The target is a CENP-V/GFA domain-containing protein from Alphaproteobacteria: MSKTMIGHCLCGAVTVELVGAKAELEICQCTMCRRWGGAFYAALAGDSFTLGGEEAVTAYASSDWGERAFCSKCGTNIWWRFKPTGNRSFSAGLFDEAEQLGIEKEIFVDEAADWCRLQGDHPRQTGEEVIAEAKAAGFTFD

The starting design is a 65-residue minibinder: GSGLSSSRRAYLQNSPRGRAAKRAFMRNMRDLMFMMMGASEEEKKEIAAEMMLDYDDYKRFMASL

All structures and binding effects described here are computed, and nothing has been measured.

The binder meets the target with its second and third helices. On helix 2, L32, F34 and M35 lie against an aromatic patch made of target Y41, W65, W80 and F82. Beside them, binder D31 forms a salt bridge with target R68 and hydrogen bonds to target S63, W80 and the G66 backbone. Helix 3 touches both target W65 and the loop carrying target F139 and F141. Substitutions always refer to the binder, and each variant is built on the running best and compared with it.

M52->Q outperforms the starting design in silico by a wide margin. The methionine, on helix 3, only grazes target T140, whereas glutamine rests against target F139 and T140 and hydrogen bonds to the T140 backbone. Its amide probably helps by pairing with a loop backbone group that methionine cannot satisfy. This variant becomes the running best.

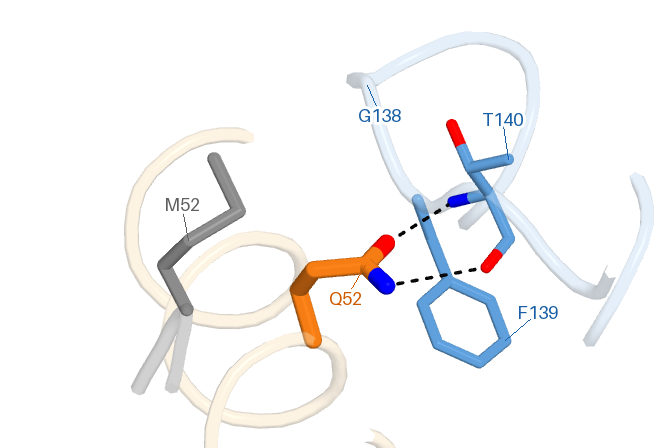
M52->Q beside target G138, F139 and T140, with the old side chain in gray, the new one in orange and target residues in blue. Dashes in these pictures mark polar contacts in a single prediction; the discussion ignores those that don't recur across predictions.

N28->L/M36->L is computed to be strongly unfavorable. In the running best, binder N28 hydrogen bonds to the side chain and backbone of target D64, while binder M36 lies against target V130, E133 and A134. The variant has no reliable predicted placement. Leucine cannot make asparagine's hydrogen bonds, a plausible cost, but either helix 2 substitution could be responsible.

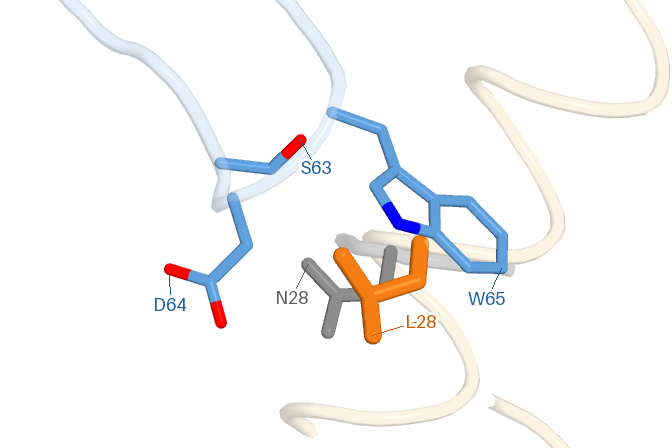
N28->L with target S63, D64 and W65.

R30->A/D54->L underperforms badly in silico. On helix 2, alanine gives up the arginine's salt bridge to target E111 and most of its packing against target C30, M32 and F108. On helix 3, leucine removes a negative charge near target D64 but finds no lasting contact. Losing the arginine may outweigh any relief from repulsion, though the effects are not separated.

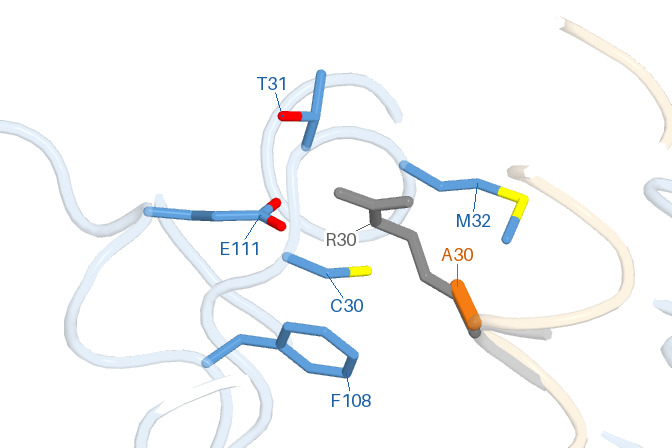
R30->A with target C30, M32, F108 and E111.

A48->I makes essentially no computed difference, so alanine stays. This helix 3 position trades contact with target A137 for target A134 and keeps target F139. There appears to be room for a larger nonpolar side chain, without any net benefit.

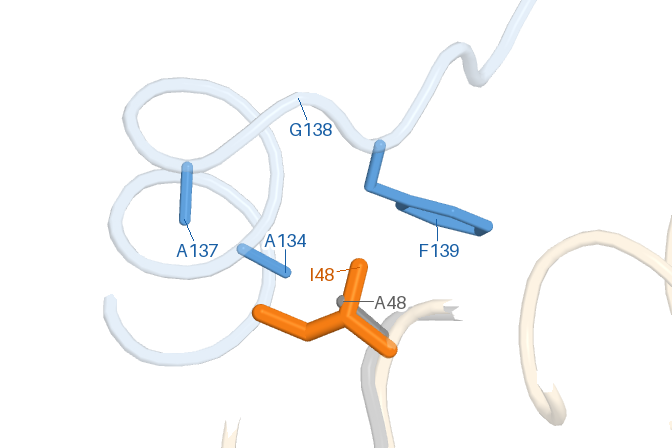
A48->I near target A134, A137 and F139.

L32->I is computed to be highly unfavorable. Leucine on helix 2 touches both target W65 and F82, but isoleucine reaches only the tryptophan. The two are isomers, so shape is the likely explanation: branching closer to the backbone seems to cost the reach to the second ring.

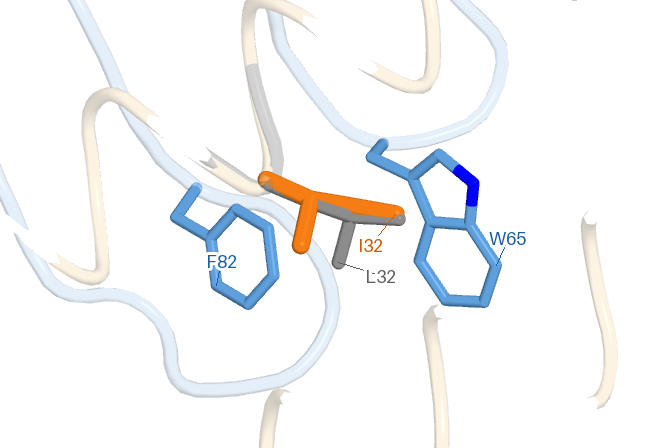
L32->I against target W65 and F82.

With D31->K/M36->Y, the design heavily underperforms in silico, and no dependable binding mode emerges. Lysine would put a positive charge where aspartate pairs with target R68 and accepts hydrogen bonds. Tyrosine would set a rigid ring where flexible methionine fits the target helix around A134. Either could disrupt the interface.

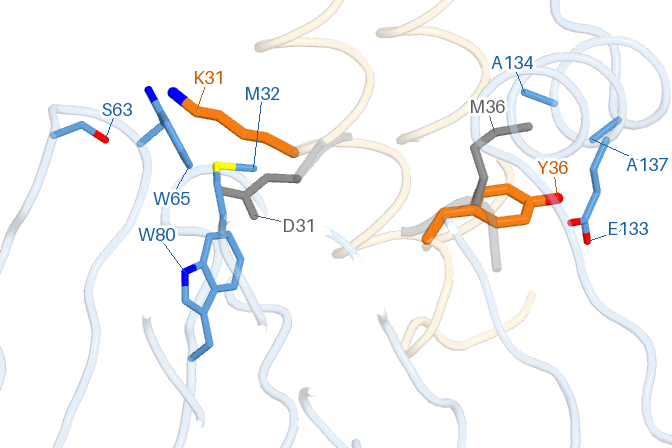
D31->K/M36->Y with target S63, W65, W80, E133 and A134.

A48->H carries a large computed penalty. Histidine touches target A134 and A137 but loses alanine's contact with target F139. Since isoleucine is tolerated, added bulk alone is a weak explanation, and a polar ring probably suits this nonpolar spot poorly.

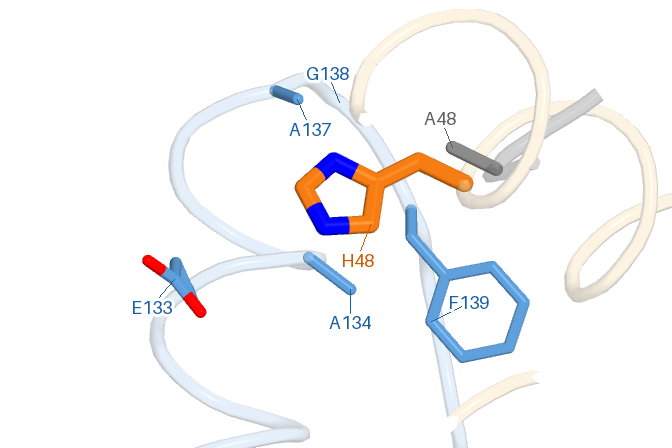
A48->H among target E133, A134, A137 and F139.

L32->Y underperforms the running best in silico. Tyrosine keeps contact with target W65 and F82 and even adds a hydrogen bond to the tryptophan. Elsewhere, however, binder D31, M36 and E50 lose packing against target G66, V130 and W65, respectively. The larger ring may nudge the surrounding interface out of position.

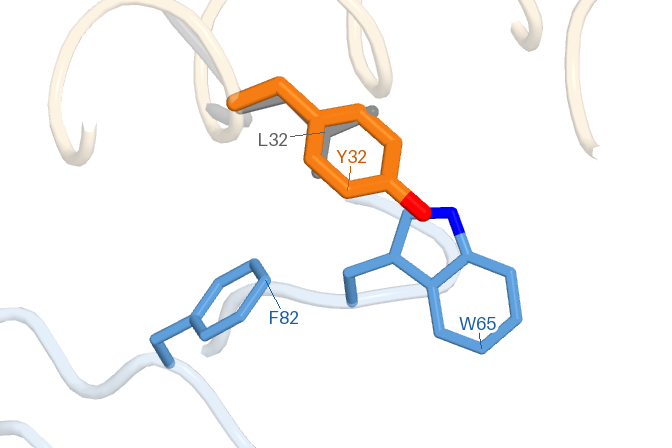
L32->Y beside target W65 and F82.

D31->G/L32->H is computed to be very unfavorable, leaving the binder's position uncertain. Glycine removes the carboxylate that engages target S63, R68 and W80, and it tends to destabilize helices. Histidine brings polarity to leucine's place against target W65 and F82. Both are plausible liabilities, and their shares are unknown.

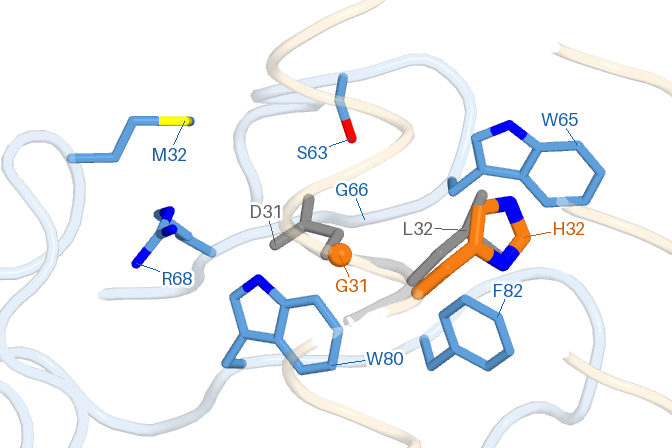
D31->G/L32->H with target S63, W65, R68, W80 and F82.

M36->R/Q52->G falls far behind in silico and yields no trustworthy complex. Glycine cannot reproduce glutamine's hydrogen bond to the target T140 backbone. Arginine introduces a charge where methionine lies against target V130 and A134, and the nearby target E133 evidently does not rescue the pair. Neither substitution can be singled out.

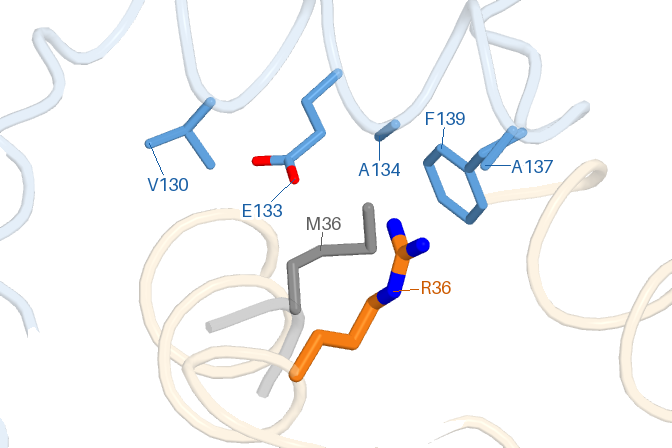
M36->R near target V130, E133, A134 and A137.

A48->Q is computed to be markedly unfavorable. Glutamine gains a hydrogen bond to the target E133 backbone and touches target A134, but gives up target A137 and F139. Binder M33 and M36 also lose some packing. Taken with isoleucine and histidine, this suggests that position 48 needs a nonpolar side chain that stays against target F139.

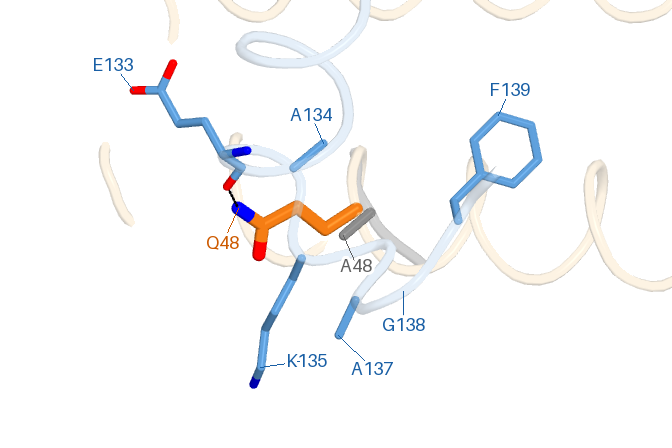
A48->Q with target E133, A134, A137 and F139.

D31->V/M37->R underperforms severely in silico, with no well-defined docking. Valine cannot replace aspartate's salt bridge or hydrogen bonds. Binder M37, on helix 2, lies against target E26, K105 and I107, so arginine there would meet a like charge as well as an opposite one. The loss could come from either site.

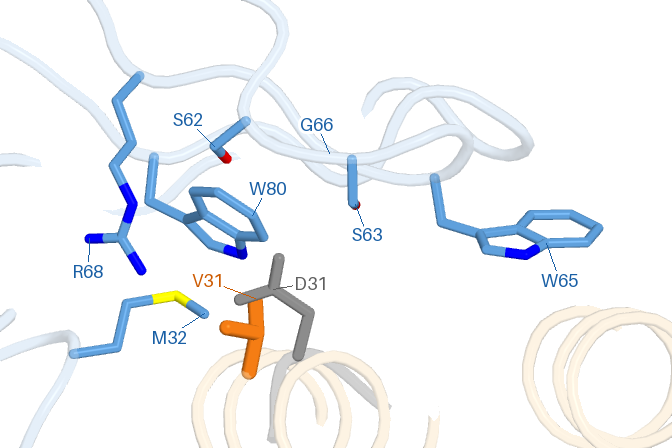
D31->V with target S62, S63, G66, R68 and W80.

For D31->W/E50->M, the computed effect is strongly unfavorable, and the binder cannot be placed reliably. Tryptophan puts a large neutral ring into aspartate's polar niche by target R68, while methionine replaces a helix 3 glutamate touching target W65. Every variant lacking binder D31 has fared very poorly, which implicates that residue, although each also carries a second substitution.

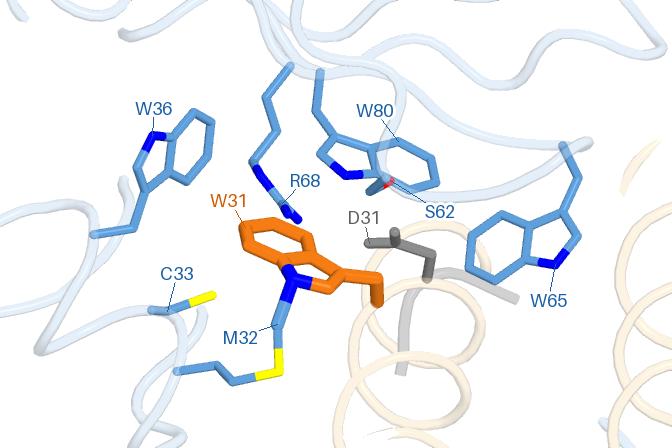
D31->W among target M32, S62, W65, R68 and W80.

Q52->H greatly underperforms in silico. No convincing bound arrangement is predicted, so there are no new contacts to interpret. Histidine can form hydrogen bonds, but its ring may be unable to meet the target T140 backbone as glutamine's flexible amide does.

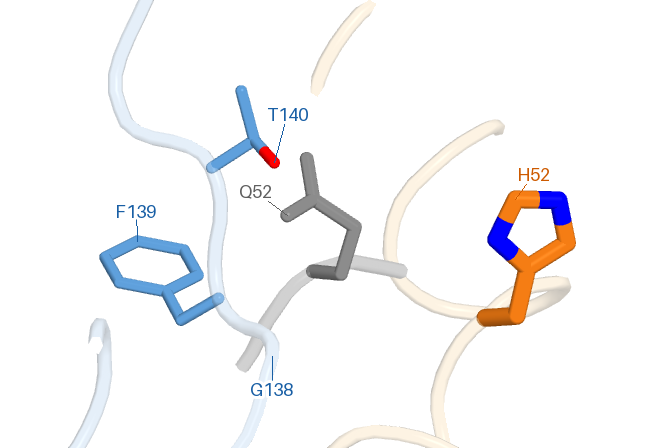
Q52->H laid onto the pose of the running best, beside target G138, F139 and T140.

A24->R/E50->F is computed to be favorable. Alanine on helix 2 has no stable target contact, whereas arginine reaches target D64 and forms a salt bridge. On helix 3, glutamate touches only target W65, while phenylalanine spreads across target W65, F82 and P84, a surface well suited to an aromatic ring. Binder D31 also gains a hydrogen bond to target S62. Either substitution could supply the gain, and both join Q52 in the new running best.

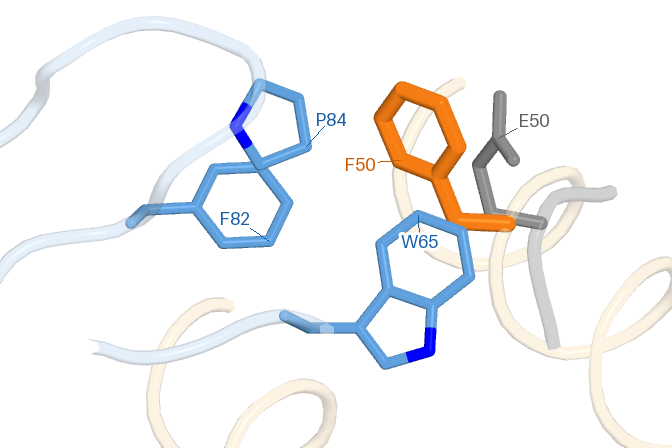
E50->F against target W65, F82 and P84.

Q52->F underperforms by a large margin in silico. Phenylalanine still touches target F139 but loses the packing and backbone hydrogen bond at target T140, and the salt bridge from binder K59 to target D142 disappears. With methionine and histidine also trailing glutamine, this position seems to depend on a well-placed amide more than on hydrophobic surface.

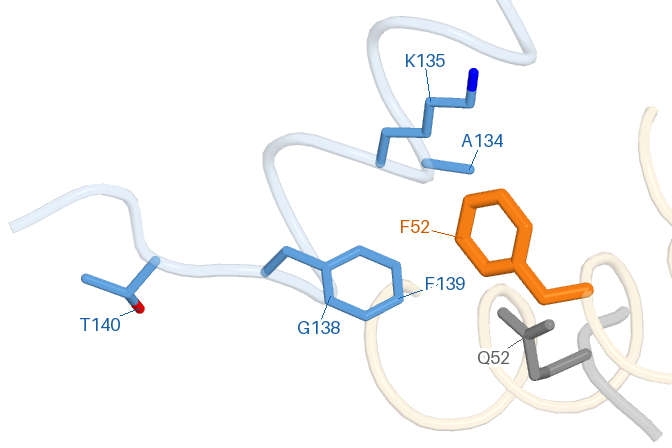
Q52->F near target A134, G138, F139 and T140.

R24->Y/K44->G comes out unfavorable in the calculations. Tyrosine still touches and hydrogen bonds to target D64, but the charge pairing is gone. Glycine on helix 3 loses lysine's salt bridge to target E133 and merely brushes target A137. The cost could reflect either lost salt bridge or a less stable helix.

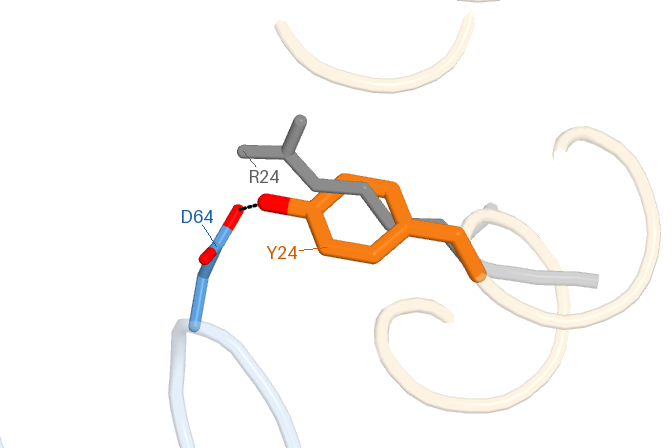
R24->Y beside target D64.

F50->Y performs on a par with the running best in silico, so phenylalanine is kept. Both rings lie against target W65, F82 and P84, which suggests that the ring does the work and the hydroxyl matters little.

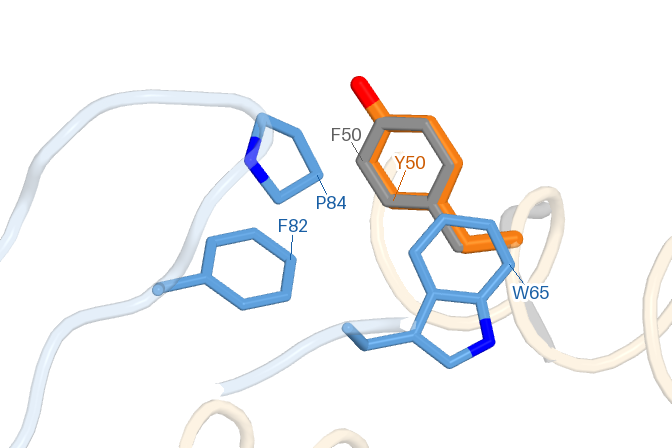
F50->Y with target W65, F82 and P84.

The best design overall is A24->R/E50->F/M52->Q, which far outperforms the start in silico and has a confidently predicted interface: GSGLSSSRRAYLQNSPRGRAAKRRFMRNMRDLMFMMMGASEEEKKEIAAFMQLDYDDYKRFMASL

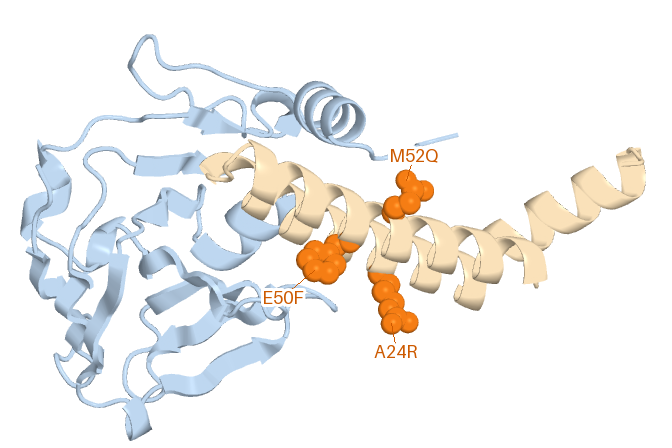
The whole final complex, with the target in pale blue, the binder in pale orange and side chains that differ from the start as orange spheres.

Against this target, the predictions favor a helix 2 that sets polar contacts among nonpolar packing. Binder D31 engages target R68 and the hydrogen bonding groups around it, N28 and R24 face target D64, and binder R30 pairs with target E111. Support for these residues comes from modelled contacts and paired substitutions, so their individual weights are uncertain. The evidence is more direct at binder position 32, where leucine suits target W65 and F82 better than isoleucine or tyrosine. Binder M33 through M37 supply further packing, though none is varied alone.

On helix 3, the clearest predicted preference is glutamine at 52, hydrogen bonded to the target T140 backbone. The predictions also favor alanine or isoleucine at binder position 48, against target F139, and accept phenylalanine or tyrosine equally at 50, against target W65, F82 and P84. They argue against polar side chains at 48, rings at 52, beta branching or extra bulk at 32, and combinations that remove binder D31 or the flanking salt bridges.